Side-chain changes in a minibinder against a Rap1a domain protein

The surface covered by the binder was mostly helical, with charged side chains set among aromatic and small nonpolar ones. It belonged to a Rap1a immunity protein domain-containing protein from a Gammaproteobacteria bacterium. All structures and binding effects here were computed, not measured in a laboratory.

Target sequence: MTSNYIHKQLIRHTLLSLWFLFVMANSANAADMAGRYLVSGVGKDSCRSFVDADGVGKSYYRTWLSGYITSHNYNSEETYSVVNKKTVDELEAWLRGYCFSNTTHTYEQAVKNLMRKLEYFKKKNFYDK

Starting binder, 94 residues: MKEEEAKEFIKDVIEELQELVDNKDEIDVEKIKKKLKKFKKEHKKKIKDLPPKEKKKLEEYAKYLVEGVLMNIEDPDDYENLKPDLKGFKKYLS

Predicted starting complex, target first:
């Protein structure tokens, strides 16, 4: 009788724990439920538009990039600076290479791929070299 | 024209770089770096006397080409980008 009571309590505890894990697993979403998100500003422009931009137009892409990097640093674990010691000119050089090969992609897609590349070289903490 | 001569020089250098990166398993990073350094020096001489607008345009193009290649050779995982990127740079030049 006491052994059956202990088994029933263990089963209830196990079921509650499994239910909790199931709920936690289903609550972790980025973007909307279908994984969609709206890209704002020049980030939705084509790679073609980016590579063809002149002096004033280039500053819009640089400003957008700077904002994207800031948001990435804030929202990424153990990330003080994803760009670390790289200059904006180096970042733009890489983005232009990507965009020459992917002219119908968006600027945001290019920048997102740049973030993945930079992850290996990032500065995790303020005091790091 | 001197502008077209400068563009042909860039195209020739891109073709030489394409040969150096043709097999991503045999990429010699130091040879590529040496080539890029020589290119920068010679390109500066070739554009020296161009009108300011044309000189700035070709100087900026060469800067992006050099820095783009350097960004991709620092990590072996990025070597696969070198071949398509150089093709794109060459196409955009013309």
């Amino acid at each position: 009788m006491t052994s059956n009571y202990i088994h029933k309590q263990l089963i209830r505890h196990t079921l509650l724990s499994l239910w909790f894990l199931f709920v936690m697993a289903n609550s972790a979403n980025a973007a909307d439920m279908a994984g969609r998100y709206l890209v704002s500003g020049v980030g939705k422009d084509s790679c073609r538009s980016f590579v063809d931009a002149d002096g004033v137009g280039k500053s819009y892409y640089r400003t957008w990039l700077s904002g994207y990097i800031t948001s990435h640093n804030y929202n990424s674990e153990e990330t003080y600076s994803v760009v670390n010691k790289k200059t904006v000119d180096e970042l733009e050089a890489w983005l232009r290479g990507y965009c020459f090969s992917n002219t119908t992609h968006t600027y945001e897609q290019a920048v997102k791929n740049l973030m993945r590349k930079l992850e290996y070289f990032k500065k995790k903490n303020f005091y790091d070299k | 024209m001197k502008e077209e001569e400068a563009k042909e020089f860039i195209k020739d250098v891109i073709e030489e770089l394409q040969e150096l990166v043709d097999n991503k398993d045999e990429i010699d990073v130091e040879k590529i770096k040496k080539k890029l350094k020589k290119f920068k020096k010679e390109h500066k001489k070739k554009i020296k006397d161009l009108p300011p607008k044309e000189k700035k345009k070709l100087e900026e193009y060469a800067k992006y080409l050099v820095e783009g290649v350097l960004m991709n050779i620092e990590d072996p995982d990025d070597y696969e980008n070198l071949k398509p990127d150089l093709k794109g740079f060459k196409k955009y030049l013309s």

The binder met the target through its third and fourth helices and the loop between them. Each trial was built on the best design so far, called the baseline. Changed residues always belong to the binder, and the partners they touched belong to the target.

Trial 1 made Met71→Ile in the third helix. The methionine had packed against Lys86, Glu90, Trp94 and Lys117, with a backbone hydrogen bond to Lys117. The change was expected to lower affinity sharply, and no reliable pose emerged. A shorter, branched side chain probably could not follow the flexible methionine into this site.

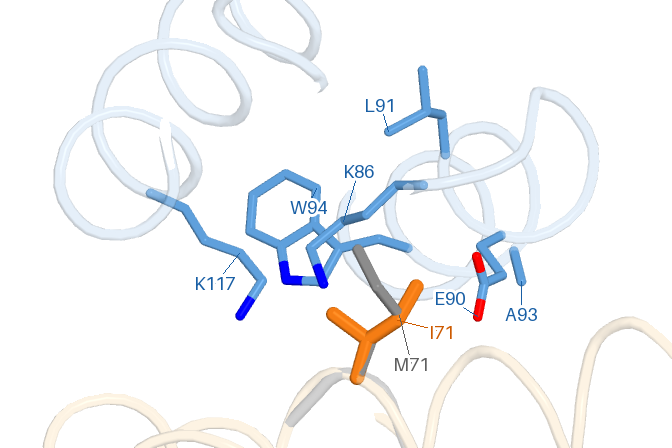
Met71→Ile laid onto the baseline pose near target Lys86, Glu90, Trp94 and Lys117, with the old side chain gray, the new one orange and target residues blue. Only one of the repeated predictions is pictured each time, with dashes for its possible hydrogen bonds; a bond that most other predictions lack is treated as absent in the text.

Trial 2 combined Glu60→Gln, Gly68→Arg and Tyr92→Ile. Glu60 had formed a salt bridge with Lys58, Gly68 had grazed Ala93, and Tyr92 had packed on Val51 and Phe100 while hydrogen bonding to Asp52 and the Val51 backbone. Carrying these changes, the modelled complex appeared far less stable than the baseline. Its arrangement was uncertain, and lost charge, added bulk or the missing ring could each have contributed.

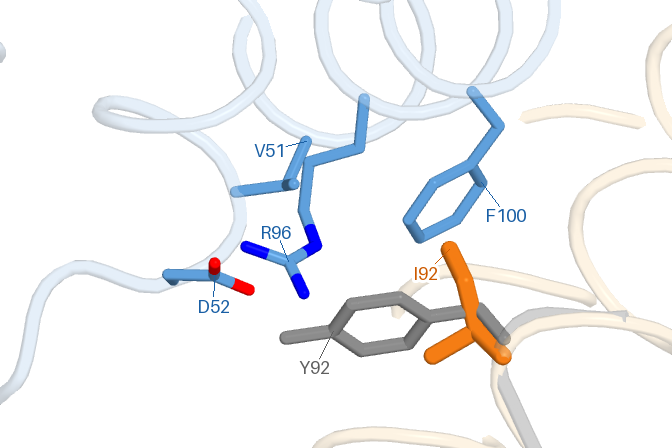
Tyr92→Ile laid onto the baseline pose beside target Val51, Asp52, Arg96 and Phe100.

Trial 3 made Tyr92→Trp alone, at the fourth-helix position facing Val51, Asp52 and Phe100. The predicted affinity exceeded that of the baseline, and the change was kept. Tryptophan retained the packing and the Asp52 hydrogen bond, though not the bond to the Val51 backbone. Elsewhere, binder Asp85 gained a hydrogen bond to Ser101, while binder Tyr64 lost its contacts with Glu92 and Ala93. The larger ring plausibly covered the nonpolar patch better while still offering a hydrogen bond donor.

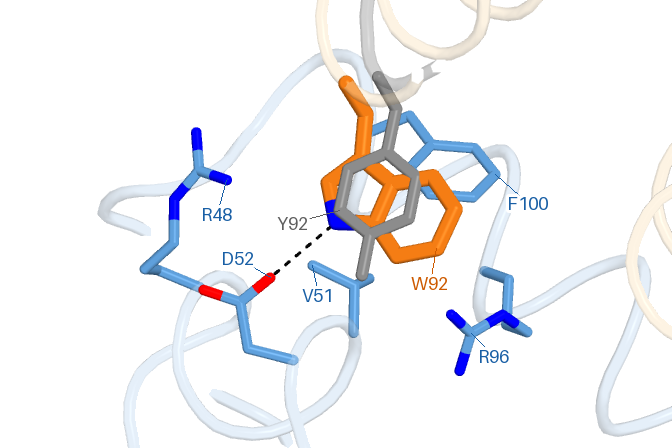
Tyr92→Trp among target Arg48, Val51, Asp52, Arg96 and Phe100.

Trial 4 made Glu74→Gln in the third helix. The glutamate had formed salt bridges with Lys86 and Lys117 and packed on Phe121. In this variant, the predicted bond with the target was much weaker than in the baseline. Glutamine only brushed Lys86 and Glu90, the binder shifted, and its Lys63 and Glu67 came away from Asp89. Since the two side chains are similar in size, the negative charge was probably what mattered.

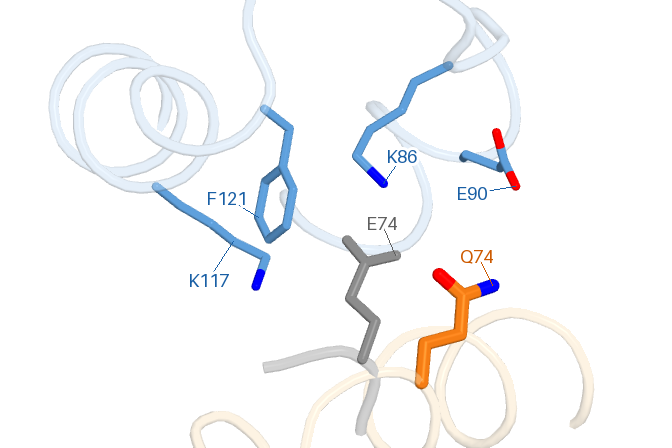
Glu74→Gln with target Lys86, Glu90, Lys117 and Phe121.

Trial 5 made Pro84→Thr in the fourth helix, where proline had made only slight contact with Ser101. The change was expected to lower affinity. Threonine touched Ser101 just as lightly, and binder Asp85 lost its hydrogen bond to that serine. These small differences left the cause unclear, although proline may have helped shape the local backbone.

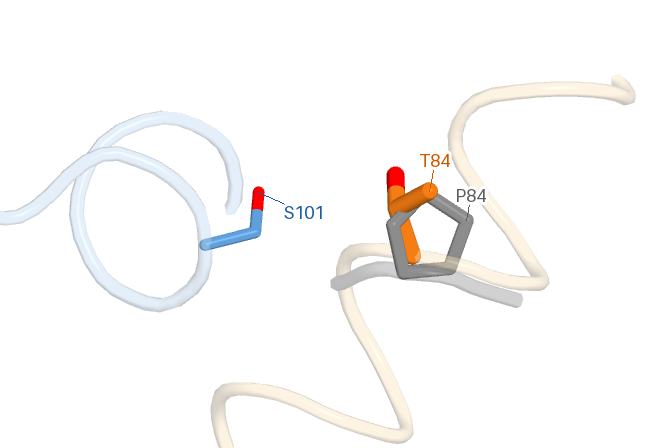
Pro84→Thr next to target Ser101.

Trial 6 made Gly88→His, one helical turn along. The glycine had lain at the edge of contact with Phe100 and Ser101. Carrying histidine, the modelled complex appeared much less stable than the baseline, and the binder could not be placed with confidence. The helix probably ran too close to the target here to admit a ring.

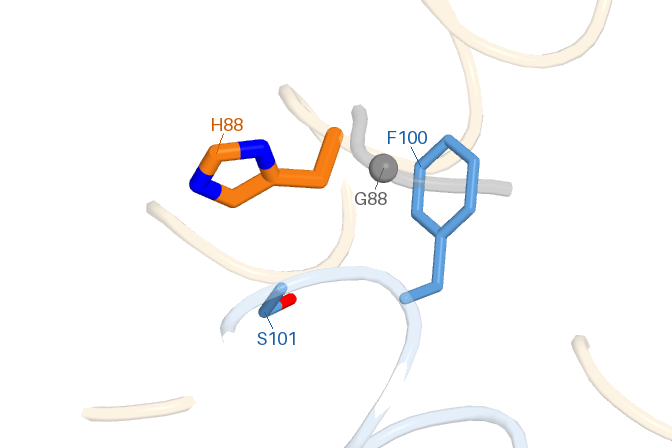
Gly88→His facing target Phe100 and Ser101.

Trial 7 made Glu60→Lys, reversing the charge of the third-helix residue paired with Lys58. The computed affinity trailed the baseline by a wide margin, with no dependable pose. An attraction had likely become a repulsion between two lysines.

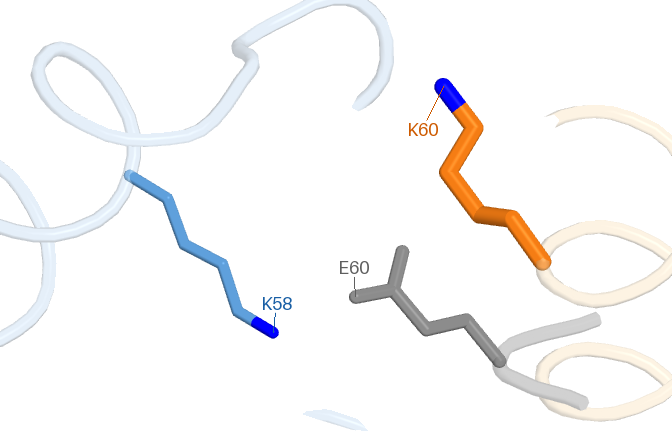
Glu60→Lys opposite target Lys58.

Trial 8 combined Tyr64→Asp, Asn72→Lys and Asp75→Trp. Tyr64 had hydrogen bonded to Lys58 and packed on Arg96, Asn72 had hydrogen bonded to Trp94, and Asp75, in the loop, had rested on Phe121. The predicted bond with the target was far weaker than in the baseline. Asp64 packed on Ala93 and formed a salt bridge with Arg96, Trp75 lay against Lys85 and Lys86, and Lys72 found no steady partner. The binder had shifted, costing its Met71 several contacts and bringing its Lys63 near Arg62 and its Glu67 near Glu90. Those like-charge pairs may have outweighed the new contacts, but no single change could be blamed.

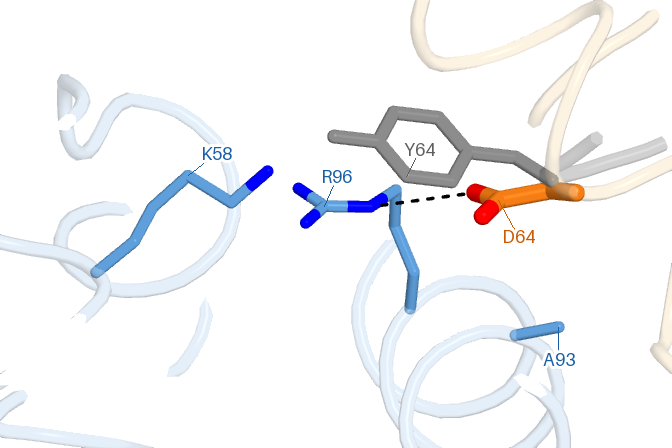
Tyr64→Asp with target Lys58, Ala93 and Arg96.

Trial 9 made Tyr64→Glu alone, replacing the third-helix ring that reached Lys58 and Arg96. The change was expected to reduce affinity greatly, and the model gave no trustworthy arrangement. Although an acid might seem suited to two basic neighbors, the position apparently needed the tyrosine's broad packing surface and hydroxyl more than a charge.

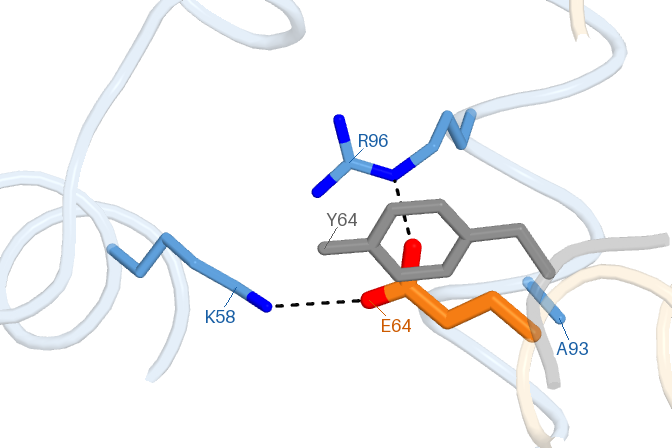
Tyr64→Glu near target Lys58, Ala93 and Arg96.

Trial 10 combined Met71→Trp, Phe89→Val and Trp92→Lys. Met71 had occupied the site by Trp94, Phe89 had packed on Phe100, and Trp92 had touched Val51, Asp52 and Phe100. With all three, the modelled complex appeared far less stable than the baseline and had no well-defined pose. Crowding at position 71 and the removal of two rings from Phe100 were both plausible causes.

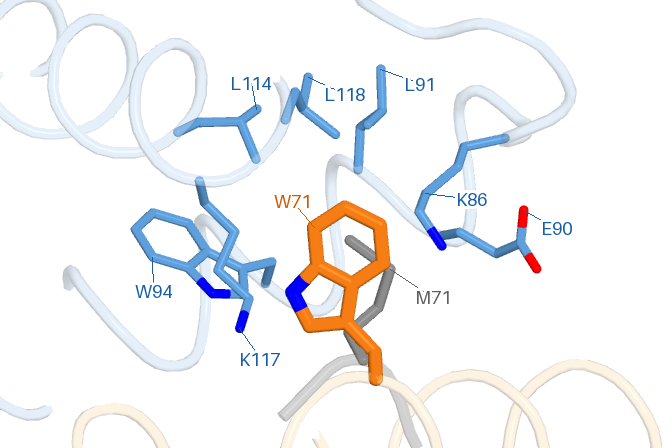
Met71→Trp among target Lys86, Glu90, Leu91, Trp94, Leu114, Lys117 and Leu118.

Trial 11 combined Lys63→Ser, Asp85→Ala and Gly88→Ile. Lys63 had formed a salt bridge with Asp89, Asp85 had packed on Gly97 and hydrogen bonded to Ser101, and Gly88 had skimmed Phe100 and Ser101. The predicted affinity fell well short of the baseline, and the binder's position was unresolved. Bulk at position 88 fitted the pattern of trial 6, but two polar partners had also been removed.

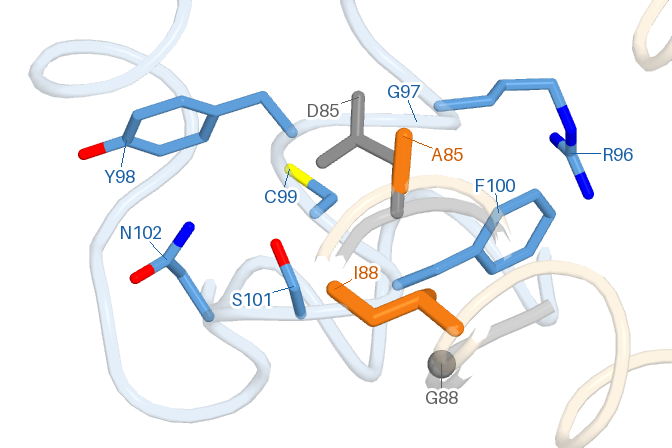
Asp85→Ala and Gly88→Ile laid onto the baseline pose along target Arg96 through Asn102.

Trial 12 made Asn72→Val, at the third-helix residue that hydrogen bonded to Trp94. In this variant, the computed bond with the target was much weaker than in the baseline. Valine only grazed Trp94 and Lys117, and binder Glu67 lost its packing on Asp89. Binder Asp78 took over the hydrogen bond to Trp94, so the contacts explained little. A branched, nonpolar residue may have suited this helical position poorly.

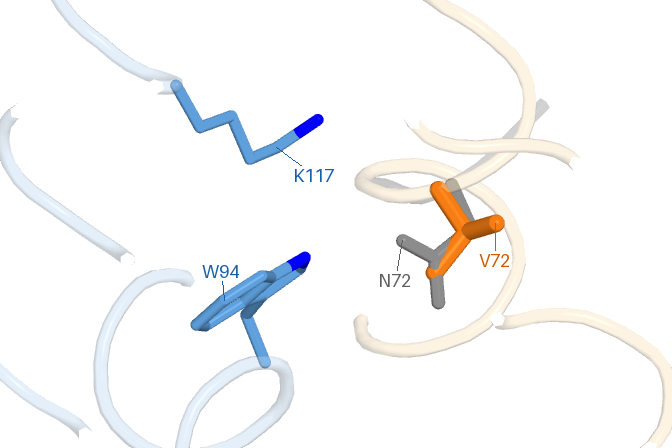
Asn72→Val beside target Trp94 and Lys117.

Trial 13 made Asp78→Pro in the fourth helix. The aspartate had packed against Lys117 and formed a salt bridge with it. The change was expected to weaken affinity severely, and no convincing pose was found. Proline removed the charge and may also have strained the backbone.

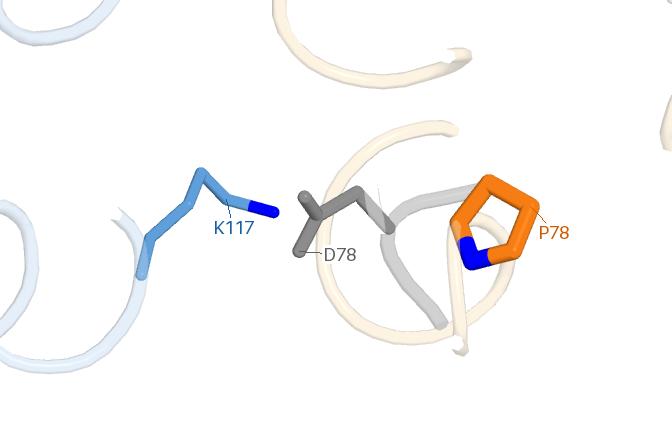
Asp78→Pro near target Lys117.

Trial 14 combined Asp75→Trp, Pro84→Leu and Gly88→Tyr. Asp75 had packed on Phe121, while Pro84 had lightly touched Ser101 and Gly88 had lightly touched Phe100 and Ser101. Carrying these changes, the modelled complex appeared much less stable than the baseline, with its geometry in doubt. A large residue at position 88 was again a suspect, though the other changes could have shared the responsibility.

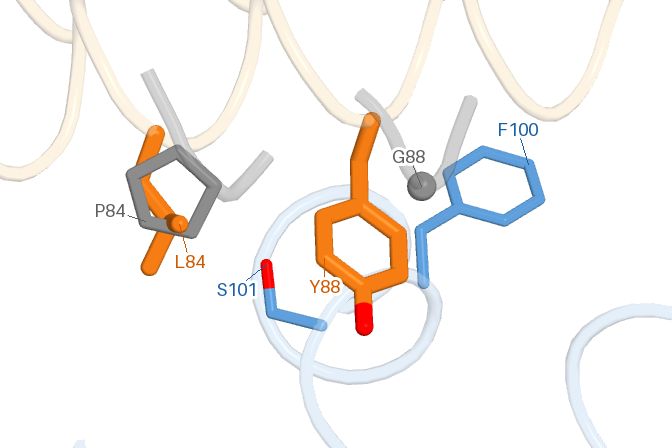
Gly88→Tyr and Pro84→Leu facing target Phe100 and Ser101.

Trial 15 made Glu67→Leu in the third helix, where the glutamate had packed on Asp89. The predicted affinity surpassed that of the baseline, and the change was carried forward with Trp92. Leucine packed on both Asp89 and Glu90, and binder Tyr64 regained its contacts with Glu92 and Ala93. The hydrogen bonds from binder Asp85 to Ser101 and binder Trp92 to Asp52 were lost. Leucine probably helped by removing a negative charge beside two target acids while packing against their carbon atoms.

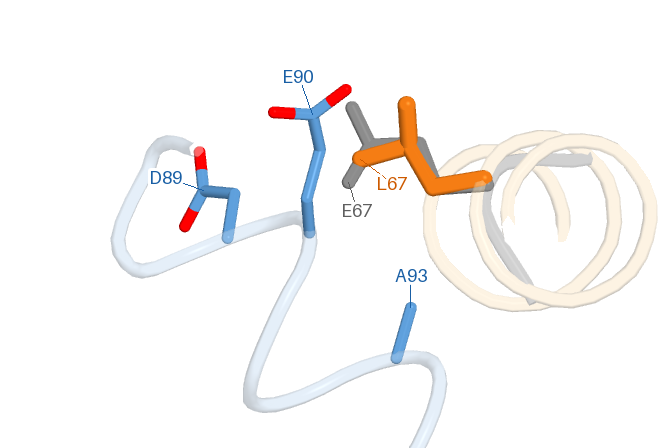
Glu67→Leu with target Asp89, Glu90 and Ala93.

Trial 16 combined Glu60→Pro, Tyr64→His and Phe89→Tyr. Glu60 had paired with Lys58, Tyr64 had spanned Lys58, Glu92, Ala93 and Arg96, and Phe89 had packed on Phe100. The predicted bond with the target was far weaker than in the baseline. Pro60 made no lasting contact, His64 packed on Ala93 and hydrogen bonded to Arg96, and Tyr89 stayed on Phe100. Binder Glu74 also lost its salt bridge to Lys117. Losing both links to Lys58 and placing proline within a helix were likely costs, though the trial did not separate them.

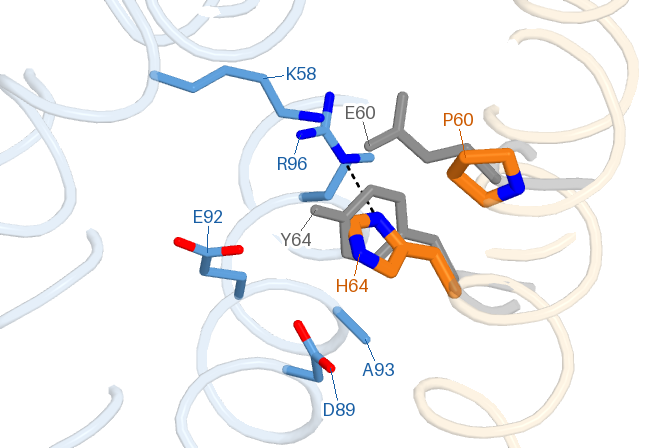
Tyr64→His and Glu60→Pro near target Lys58, Asp89, Glu92, Ala93 and Arg96.

Trial 17 combined Lys24→Ser, Asn72→Gln and Asp85→Asn. Lys24, in a loop, had no steady partner, Asn72 had hydrogen bonded to Trp94, and Asp85 had packed on Gly97. Together they were expected to raise affinity, and all three were kept. Ser24 remained out of contact, Gln72 just brushed Trp94 and Lys117, and Asn85 kept Gly97 while hydrogen bonding to Ser101. On the binder, Asp75 gained a salt bridge to Lys117, and Asp78 and Trp92 gained hydrogen bonds to Trp94 and Asp52, respectively. Binder Glu74 let go of Lys117 and Phe121, and binder Pro84 lost a backbone hydrogen bond to Ser101. The rearranged polar network may have accounted for the gain, which could not be assigned to one change.

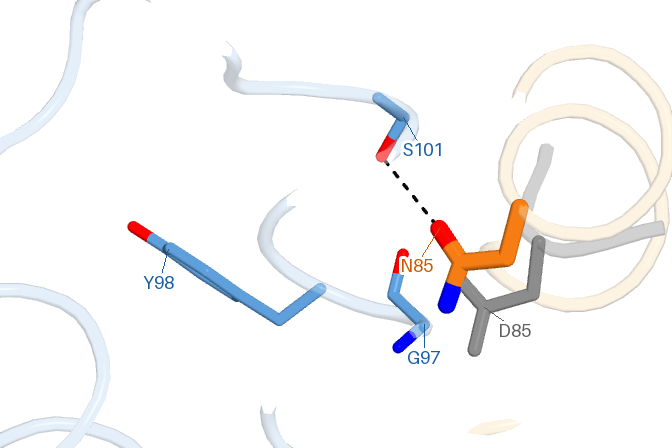
Asp85→Asn beside target Gly97, Tyr98 and Ser101.

The best design overall carried Lys24→Ser, Glu67→Leu, Asn72→Gln, Asp85→Asn and Tyr92→Trp. It was predicted to bind far better than the starting design, with a confidently modelled interface.

Final binder: MKEEEAKEFIKDVIEELQELVDNSDEIDVEKIKKKLKKFKKEHKKKIKDLPPKEKKKLEEYAKYLVLGVLMQIEDPDDYENLKPNLKGFKKWLS

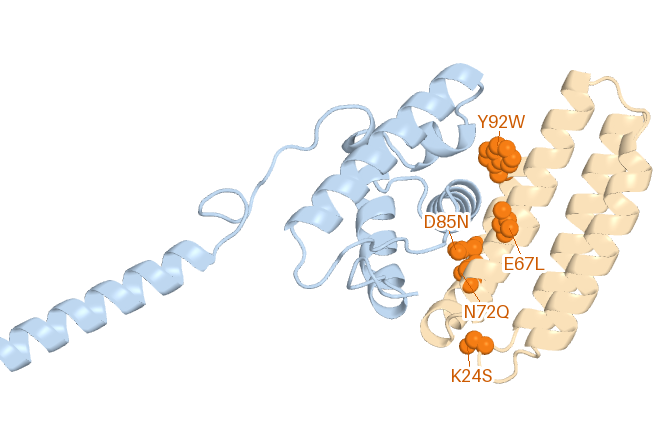
The final complex, with the target pale blue, the binder pale orange and the side chains that differ from the start shown as orange spheres.

Along the binder's third helix, the predictions favored acids at positions 60 and 74, facing target Lys58 and Lys86. They also favored a tyrosine at 64 across target Glu92, Ala93 and Arg96, a leucine at 67 against target Asp89 and Glu90, and a flexible methionine at 71 by target Trp94. Binder Lys63 stayed paired with target Asp89, and binder Asp75 and Asp78 with target Lys117. Along the fourth helix, the preferred design had a small polar residue at 85 for target Ser101 and aromatic rings at 89 and 92 around target Phe100, with tryptophan favored over tyrosine at 92. Positions 63, 75, 85 and 89 were changed only in combinations, so their needs were less certain. The predictions argued against bulk at Gly88, branched residues at 71 or 72, threonine at 84, proline at 78, an acid at 64 or 67, and stripping the negative charges that faced the target's lysines.